The target is Para-Rep C3, the CRESS-DNA virus Rep endonuclease domain from Milk vetch dwarf C3 alphasatellite.

Target sequence: TVQSTCWVFTLNFKGEIPILPFNERVQYACWQHERVGHDHLQGFIQMKAQQSLGQMKAIIPGAHFEKMRALNSDQAKAYAMKEDTRIEGPWEYGKY

Starting antibody Fv, numbered sequentially along each chain: VH: QVQLQESGPGLVKPSQTLSLTCSFSGFSLTSEAIGIGWIRQPSGKGLEWLAYINGKDDKYYNPSLKSRLTISKDTSKNQVSLKITSVTAADTAVYFCARAVGNLFAYWGQGTLVTVSS VL: DIQMTQSTSSLSASVGDRVTITCRASQRIGVDVAWYQQKPGKAVKLLIYYAKTLLSGVPSRFSGSGSGTDYTLTISSLQQEDFATYFCQQTVKTPITFGQGTKLEIK

Modelled complex:
Amino acid sequence: TVQSTCWVFTLNFKGEIPILPFNERVQYACWQHERVGHDHLQGFIQMKAQQSLGQMKAIIPGAHFEKMRALNSDQAKAYAMKEDTRIEGPWEYGKY
Amino acid sequence: QVQLQESGPGLVKPSQTLSLTCSFSGFSLTSEAIGIGWIRQPSGKGLEWLAYINGKDDKYYNPSLKSRLTISKDTSKNQVSLKITSVTAADTAVYFCARAVGNLFAYWGQGTLVTVSS
Amino acid sequence: DIQMTQSTSSLSASVGDRVTITCRASQRIGVDVAWYQQKPGKAVKLLIYYAKTLLSGVPSRFSGSGSGTDYTLTISSLQQEDFATYFCQQTVKTPITFGQGTKLEIK
């Protein structure tokens, strides 16, 4: 089973921008609204403990996740916060 | 598109049971992360959380009122109900229902006033 | 249980003023704080969650800060429509608790 503490996610949505229900199990998250074809949230999330893909989908239902190595977390964060595709945001939770 | 509307009796006599209904639309009450909460506000006072129910039927109550509260949902009707037994004048308040995502309440109804008076 | 305290019950200010409303948690709660605006006869509005995240559609003159036990809501240039009561809320756990509210009034 693939596990990681660091993930990049994409969540497609229509209408209202989803609120992501993070809690103390999340070390850090950042996300923003992008529109390339369709509206989506592009984000990076760092958990306090290793999580499987299934566990990540329980935290953000409907999102597509890509596993990231901890060494690449700066790059993943920068990707999730890139300004050139940003419609609104970025938003943050926790401490990096 | 997300809408919530409270309905209640307006006036209730002391010692009776207060029944409130929240009718909602624009979302599904099916996941653990989504719920409906009840919050009340006596005139000129702050907000007091009463109860919360999520899509998996987990129920949470304010401990100071727990013995008097019952929350339930009817998914087929898109409704959540709250009952408060043995009411007194202290239960006079505007009652709000609100959609919860985690512990955040982004969408609130307009509120319904309930007065407890003889 | 986590108690949220807004020590100031009311503030007077004029249009154009910079206003700061404070809230203190009874224990460390990180960034798990939300701020709400309430006007008479209207639905309560969520303004800020996770201490500093603005809800989509909320004017940029609103901002939040704090990460331990002390939190602030700031309105950088007060507008006529901002006169309201503001509540903080901890989002950590049940029982859900709110601050007592701070009413922002016309000076």

All structures and outcomes here are computed, with each verdict resting on a model's assessment of the predicted interface rather than on an experiment.

## Round 1: light 54 and 55

The light chain takes tyrosine in place of Leu54 and serine in place of Leu55, both in CDR-L2. The model cannot place the starting antibody reliably on the target, so neither leucine has known contacts.

The variant ranks lower, and the starting design remains the parent sequence. Its placement is still uncertain, leaving no contacts to explain the decline.

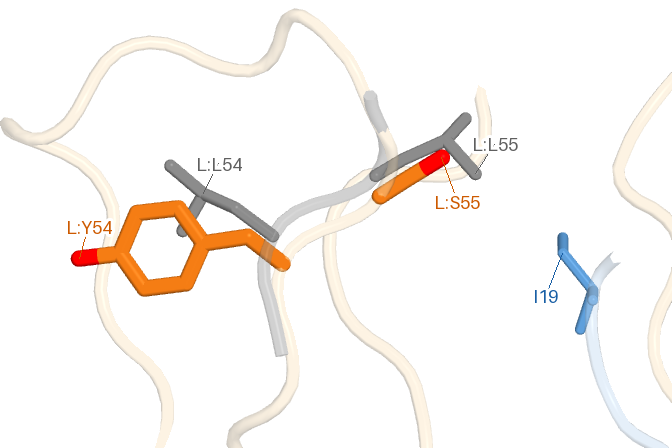
Light Tyr54 and Ser55 in place of leucines, with target Ile19; old side chains are gray, new ones orange and target residues blue. The close-ups each come from a single predicted structure, whose polar contacts are dashed; the text follows the consensus of the predictions, so the two can differ.

## Round 2: heavy 106

Aspartate goes in place of heavy Ala106, a CDR-H3 residue whose contacts are likewise undefined.

The substitution is predicted to be beneficial and enters the parent sequence. The antibody now adopts a credible pose, with heavy Asp106 against target Ile19. Isoleucine offers no partner for a charge, so the aspartate may act by settling the loop's conformation.

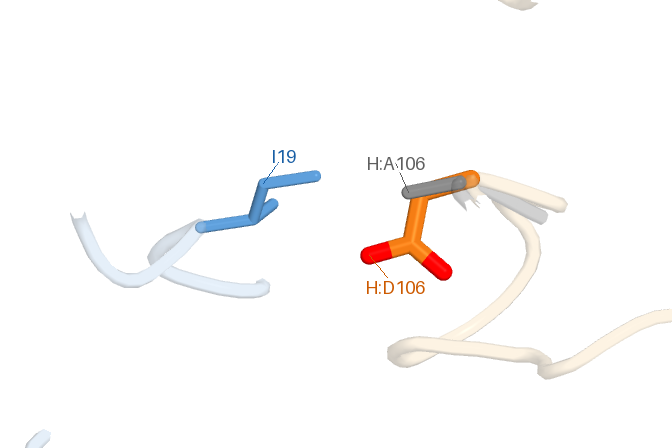
Aspartate in place of heavy Ala106, with target Ile19.

## Round 3: heavy 33 and light 49

This round puts phenylalanine in place of heavy Ala33, which grazes target Pro21 from CDR-H1, and tryptophan in place of light Tyr49, a framework residue resting on target Ile19.

The calculation strongly disfavors the pair, and it is dropped. No dependable pose remains. Both substitutions add bulk where the proteins already meet, so crowding at either site is plausible.

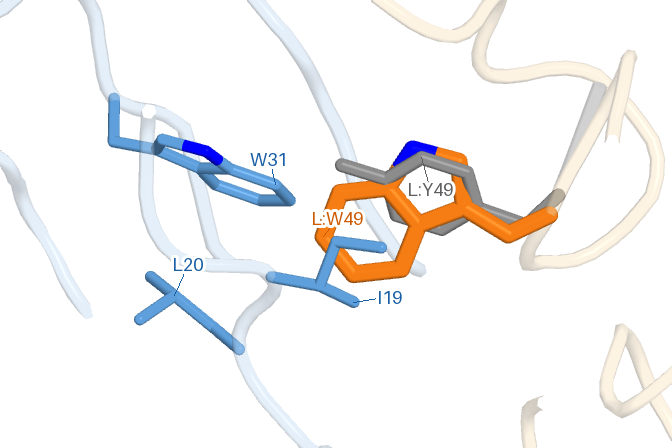
Tryptophan in place of light Tyr49, with target Ile19, Leu20 and Trp31.

## Round 4: heavy 102 and light 31

Proline in place of heavy Gly102 accompanies histidine in place of light Val31. The CDR-H3 glycine just reaches target Pro21, while the CDR-L1 valine lies against target Tyr93.

By the model, this variant is far less likely to bind, and the parent sequence stands. The pose becomes uncertain. Proline may restrict the loop's backbone, or polar histidine may suit the valine's niche poorly.

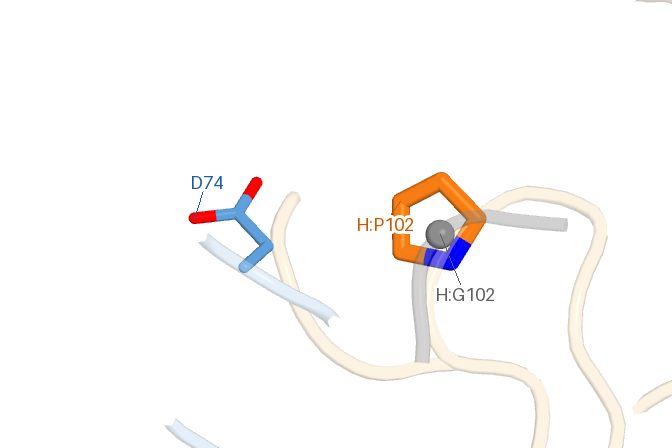
Proline in place of heavy Gly102, with target Asp74 and the old binder overlaid on the new pose.

## Round 5: heavy 32 and light 55

The substitutions are proline in place of heavy Glu32, a CDR-H1 residue with no consistent target contact, and methionine in place of light Leu55, which leans on target Ile19.

Together they are predicted to be neutral, and neither is kept. Heavy Pro32 stays disengaged, and light Met55 preserves the leucine's contact, as might be expected when one hydrophobic side chain replaces another of similar size.

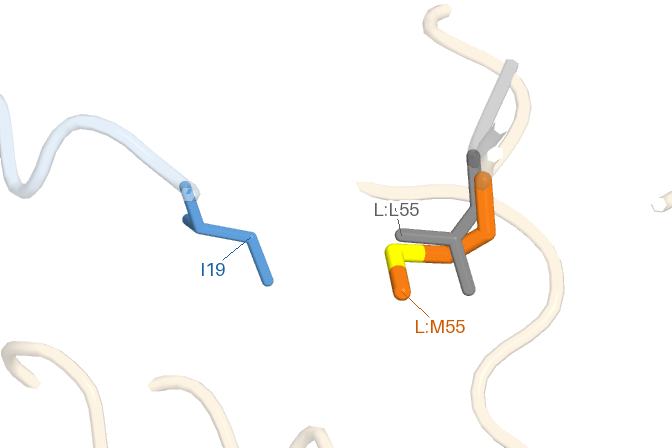
Methionine in place of light Leu55, with target Ile19.

## Round 6: heavy 99 and 107

CDR-H3 receives histidine in place of heavy Arg99 and asparagine in place of heavy Tyr107. Both original residues engage target Glu16, the arginine through a salt bridge and the tyrosine through packing and a hydrogen bond.

The result is a poorer predicted binder and is set aside. The model loses confidence in the pose, probably because largely uncharged histidine and short asparagine cannot hold the glutamate in the same way.

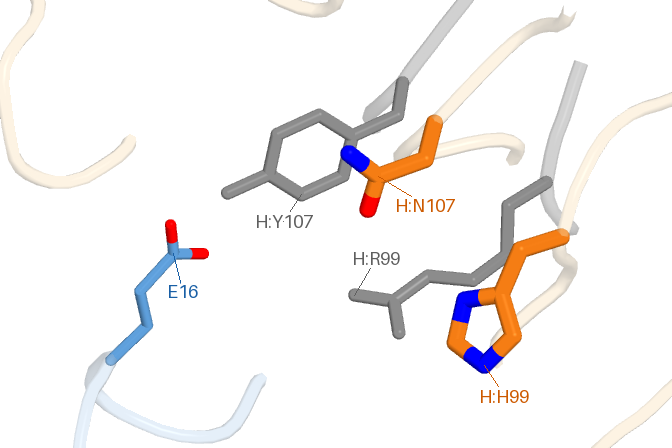
Histidine in place of heavy Arg99 and asparagine in place of heavy Tyr107, with target Glu16.

## Round 7: heavy 33 and light 55

Threonine is tried in place of heavy Ala33, at the edge of target Pro21, along with arginine in place of light Leu55, which contacts target Ile19.

The variant ranks higher and becomes the parent sequence. Heavy Thr33 packs against target Pro21, and light Arg55 forms a salt bridge with target Glu16. Closer packing, complementary charge or both could account for the gain.

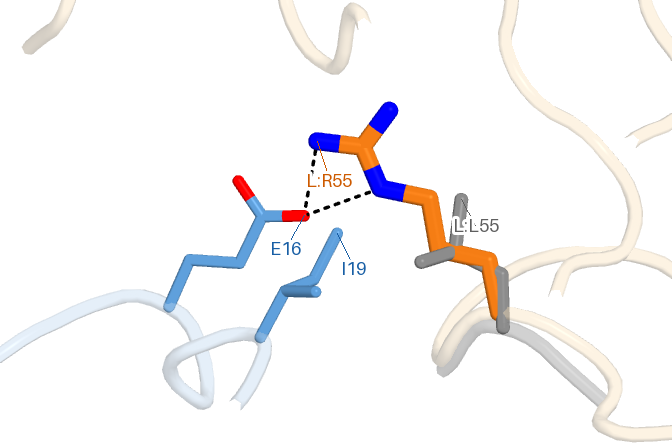
Arginine in place of light Leu55, with target Glu16 and Ile19.

## Round 8: heavy 104

Isoleucine stands in place of heavy Leu104, which brushes target Ile19 from CDR-H3.

The ranking is essentially unchanged, so leucine stays. Heavy Ile104 meets target Ile19 more fully, but light Tyr50 loses its packing with target Trp31 and light Arg55 loses its salt bridge. The gains and losses may cancel.

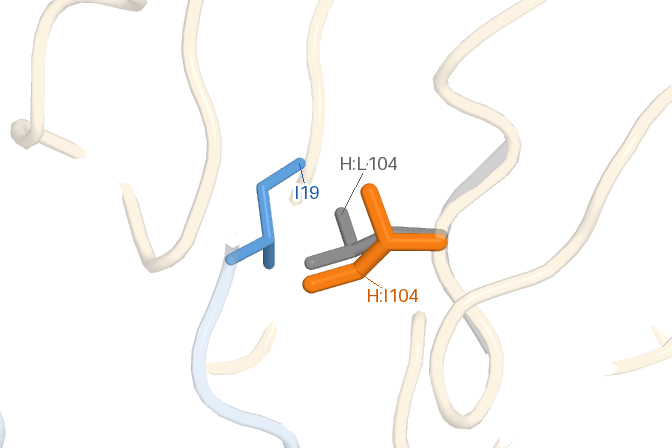
Isoleucine in place of heavy Leu104, with target Ile19.

## Round 9: heavy 107 and light 50

Asparagine in place of heavy Tyr107, a hydrogen-bond partner of target Glu16, is paired with leucine in place of light Tyr50. This CDR-L2 tyrosine hydrogen-bonds to the backbone of target Leu20 and Phe22 and nestles among target Phe22, Trp31 and Tyr93.

The pair is predicted to be strongly deleterious and is discarded. No reliable complex emerges. Leucine has neither the ring nor the hydroxyl for those contacts, although the heavy substitution may share the blame.

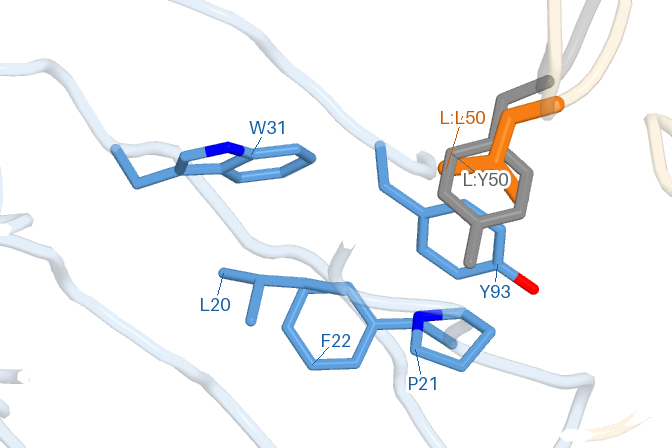
Leucine in place of light Tyr50, with target Leu20, Pro21, Phe22, Trp31 and Tyr93.

## Round 10: heavy 102 and light 96

Here lysine goes in place of heavy Gly102, which skims target Pro21, and threonine in place of light Ile96, a CDR-L3 residue without a stable target contact.

This is a far better predicted binder, and both substitutions carry forward. Heavy Lys102 lies against target Pro21, plausibly using the hydrocarbon part of its long side chain. Elsewhere, light Lys52 gains a hydrogen bond to the backbone of target Gly94. Light Thr96 makes no lasting contact, so any contribution from it is probably indirect.

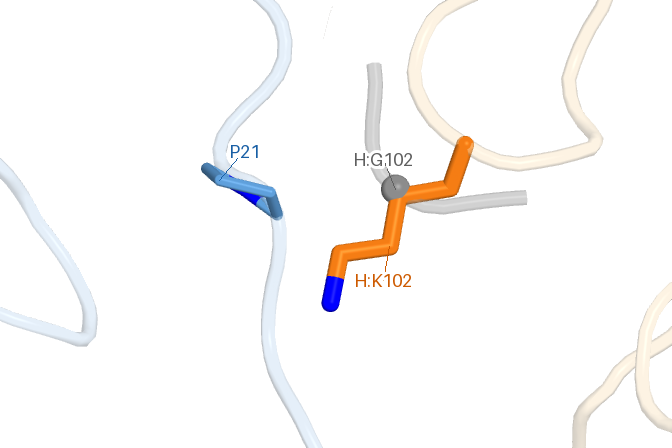
Lysine in place of heavy Gly102, with target Pro21.

## Round 11: heavy 102

Valine in place of heavy Lys102 changes the residue now resting on target Pro21.

The variant ranks far lower, so lysine is retained. Valine hardly reaches the proline, and the bond from light Lys52 to target Gly94 disappears. This single substitution shows that the lysine itself matters to the prediction, perhaps because a short, branched side chain lacks its reach and flexibility.

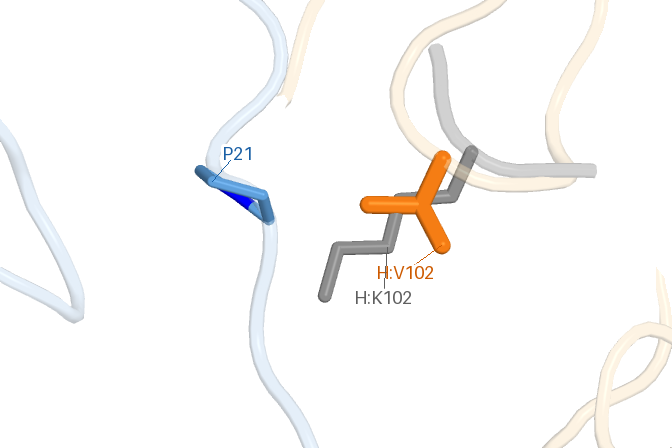
Valine in place of heavy Lys102, with target Pro21.

## Round 12: light 52

CDR-L2 takes arginine in place of light Lys52, which hydrogen-bonds to the backbone of target Gly94.

The calculation has no clear preference, and the parent sequence is unchanged. Arginine keeps that bond and adds a salt bridge to target Glu92. Either long, positive side chain seems adequate, and an extra contact need not improve the ranking.

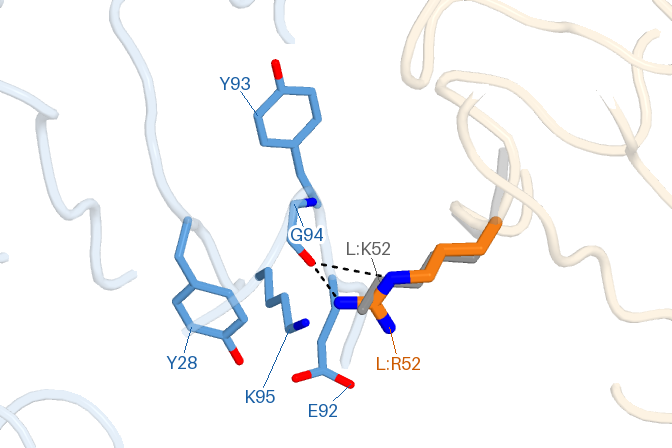
Arginine in place of light Lys52, with target Tyr28, Glu92, Tyr93, Gly94 and Lys95.

## Round 13: heavy 101 and light 49

Two residues that pack against target Ile19 change together, with isoleucine in place of heavy Val101 in CDR-H3 and valine in place of light Tyr49.

The model judges the variant less likely to bind, and it is not adopted. Heavy Ile101 maintains its contact, whereas light Val49 no longer reaches the target consistently. Losing the tyrosine's broad surface is a reasonable explanation, though neither substitution is tested alone.

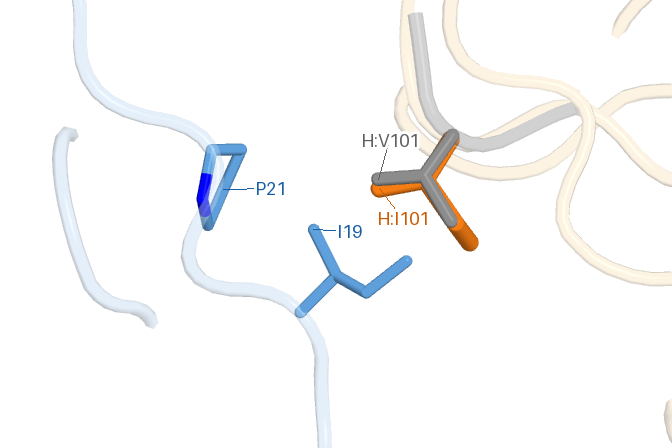
Isoleucine in place of heavy Val101, with target Ile19 and Pro21.

## Round 14: light 53

Isoleucine is introduced in place of light Thr53, a CDR-L2 residue that touches target Trp31 and hydrogen-bonds to the backbone of target Glu92.

The predicted effect is neutral, and threonine remains. Isoleucine gives up the hydrogen bond but contacts both target Trp31 and Trp91, so added hydrophobic packing may compensate.

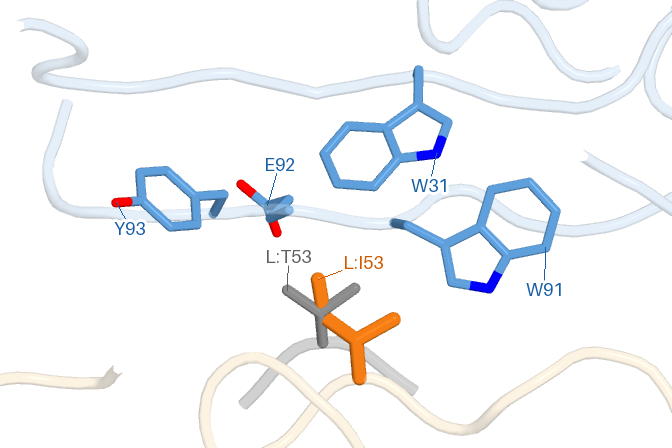
Isoleucine in place of light Thr53, with target Trp31, Trp91, Glu92 and Tyr93.

## Round 15: light 56

This round tests tryptophan in place of light Ser56. The CDR-L2 serine sits against target Ile17 and Trp91 and hydrogen-bonds to target Glu88.

The substitution is heavily disfavored by the calculation and is left behind. Tryptophan still bonds to target Glu88 and touches Ile17, but trades Trp91 for Glu16. Light Lys52 and Gly57 both lose hydrogen bonds to the target, suggesting that the large ring displaces the surrounding loop.

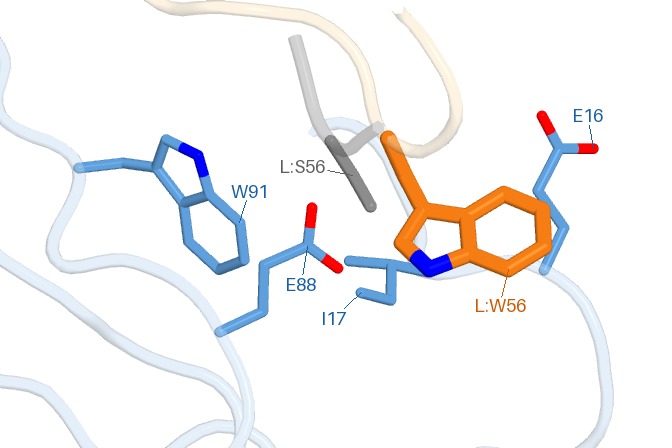
Tryptophan in place of light Ser56, with target Glu16, Ile17, Glu88 and Trp91.

## Round 16: heavy 33 and light 53

Serine goes in place of heavy Thr33, which by now has no persistent target contact. Asparagine goes in place of light Thr53, the partner of target Trp31 and the Glu92 backbone.

The calculation favors this pair, making it the parent sequence. Heavy Ser33 meets target Pro21, while light Asn53 keeps the backbone bond and shifts its packing to target Trp91. Light Asp32 also gains a hydrogen bond to target Tyr93. The two polar replacements may let the loops seat better, but their contributions cannot be separated.

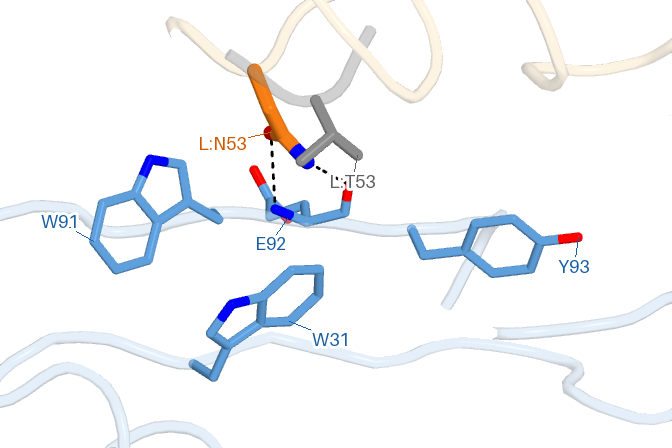
Asparagine in place of light Thr53, with target Trp31, Trp91, Glu92 and Tyr93.

## Round 17: light 50

The sole substitution is arginine in place of light Tyr50, which bonds to the backbone of target Leu20 and Phe22 and contacts target Phe22, Trp31 and Tyr93.

The variant is a much poorer predicted binder, and tyrosine stays. The model can no longer settle on a pose. Arginine can donate hydrogen bonds, but its flexible, charged side chain probably cannot reproduce the ring's fit in this aromatic cluster.

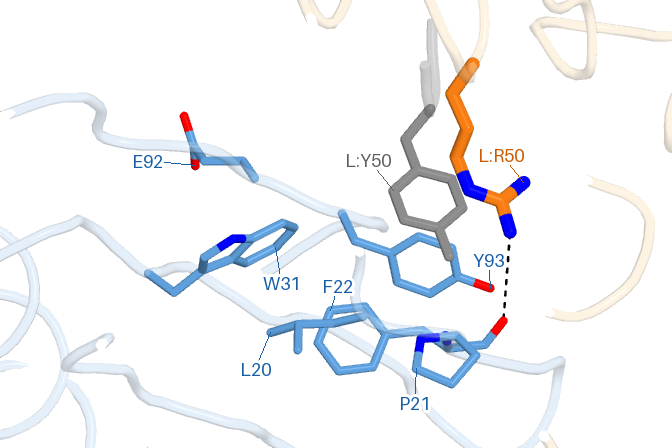
Arginine in place of light Tyr50, with target Leu20, Pro21, Phe22, Trp31, Glu92 and Tyr93.

## Round 18: heavy 107 and light 50

Asparagine in place of heavy Tyr107 is combined with glutamate in place of light Tyr50. These tyrosines engage target Glu16 and the target's aromatic cluster, respectively.

The combination ranks far lower and is rejected. Its placement on the target is unreliable. Burying a carboxylate among aromatic rings is likely to be costly, and weakening the hold on target Glu16 may add to the penalty.

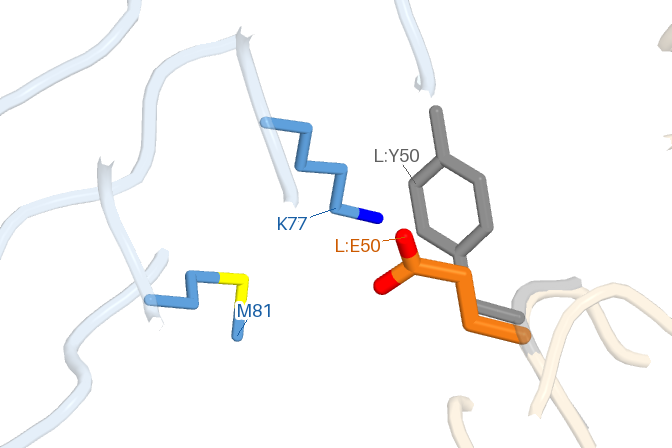
Glutamate in place of light Tyr50, with target Lys77 and Met81 and the old binder overlaid on the new pose.

## Round 19: heavy 104 and light 53

Methionine goes in place of heavy Leu104, in marginal contact with target Ile19, and tyrosine in place of light Asn53, which touches target Trp91 and bonds to the Glu92 backbone.

The pair is predicted to be highly deleterious, so the parent sequence holds. Both new residues pack against the target and the backbone bond survives, yet heavy Arg99 loses its salt bridge to target Glu16, and heavy Asp106 and Tyr107 lose packing contacts. Accommodating the new side chains may pull CDR-H3 out of position.

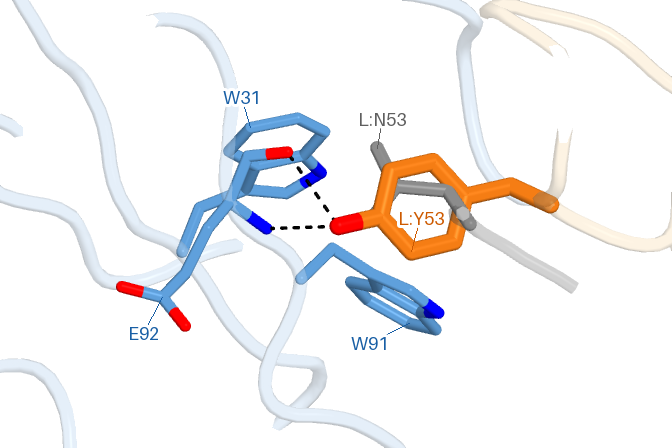
Tyrosine in place of light Asn53, with target Trp31, Trp91 and Glu92.

## What the predictions favor

The best design is the parent sequence from round 16: VH: QVQLQESGPGLVKPSQTLSLTCSFSGFSLTSESIGIGWIRQPSGKGLEWLAYINGKDDKYYNPSLKSRLTISKDTSKNQVSLKITSVTAADTAVYFCARAVKNLFDYWGQGTLVTVSS VL: DIQMTQSTSSLSASVGDRVTITCRASQRIGVDVAWYQQKPGKAVKLLIYYAKNLRSGVPSRFSGSGSGTDYTLTISSLQQEDFATYFCQQTVKTPTTFGQGTKLEIK

It carries heavy Ser33, Lys102 and Asp106 with light Asn53, Arg55 and Thr96. It ranks far higher than the start, and its interface is confidently predicted.

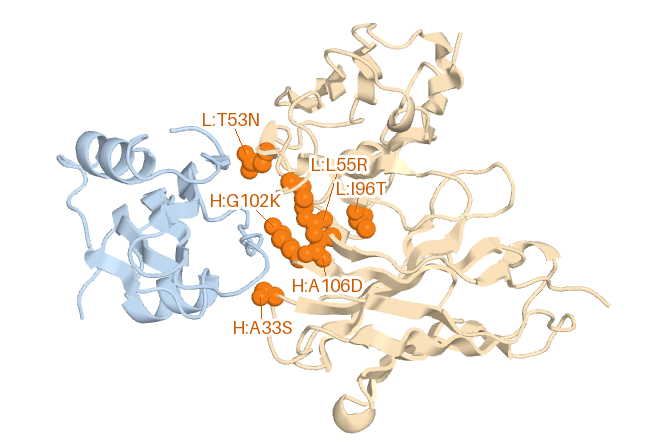
The final complex, with the target pale blue, the binder pale orange and side chains that differ from the start as orange spheres.

On the light chain, the predictions favor tyrosine at position 50, where it joins aromatic packing against target Phe22, Trp31 and Tyr93 with hydrogen bonds to the target backbone. Along the target strand from Trp91 to Tyr93, they accept lysine or arginine at light 52 and a modest side chain such as asparagine at light 53. Small, polar light Ser56 suits target Glu88. Light Arg55 and Thr96 each arrive with another substitution and have no steady contact in the final complex, so their own value is uncertain.

The target loop from Glu16 to Pro21 appears to need both charge pairing and close packing. Heavy Arg99 and Tyr107 hold target Glu16, while light Tyr49 and heavy Val101 and Asp106 surround target Ile19. Beside target Pro21, the favored arrangement is a small residue at heavy 33 and a long, flexible lysine at heavy 102.

The predictions argue against replacing light Tyr50, putting valine at heavy 102 or putting tryptophan at light 56. With less certainty, because the evidence comes from pairs, they also discourage shortening heavy Arg99 and Tyr107, resizing light Tyr49, and placing large rings at heavy 33 or light 53.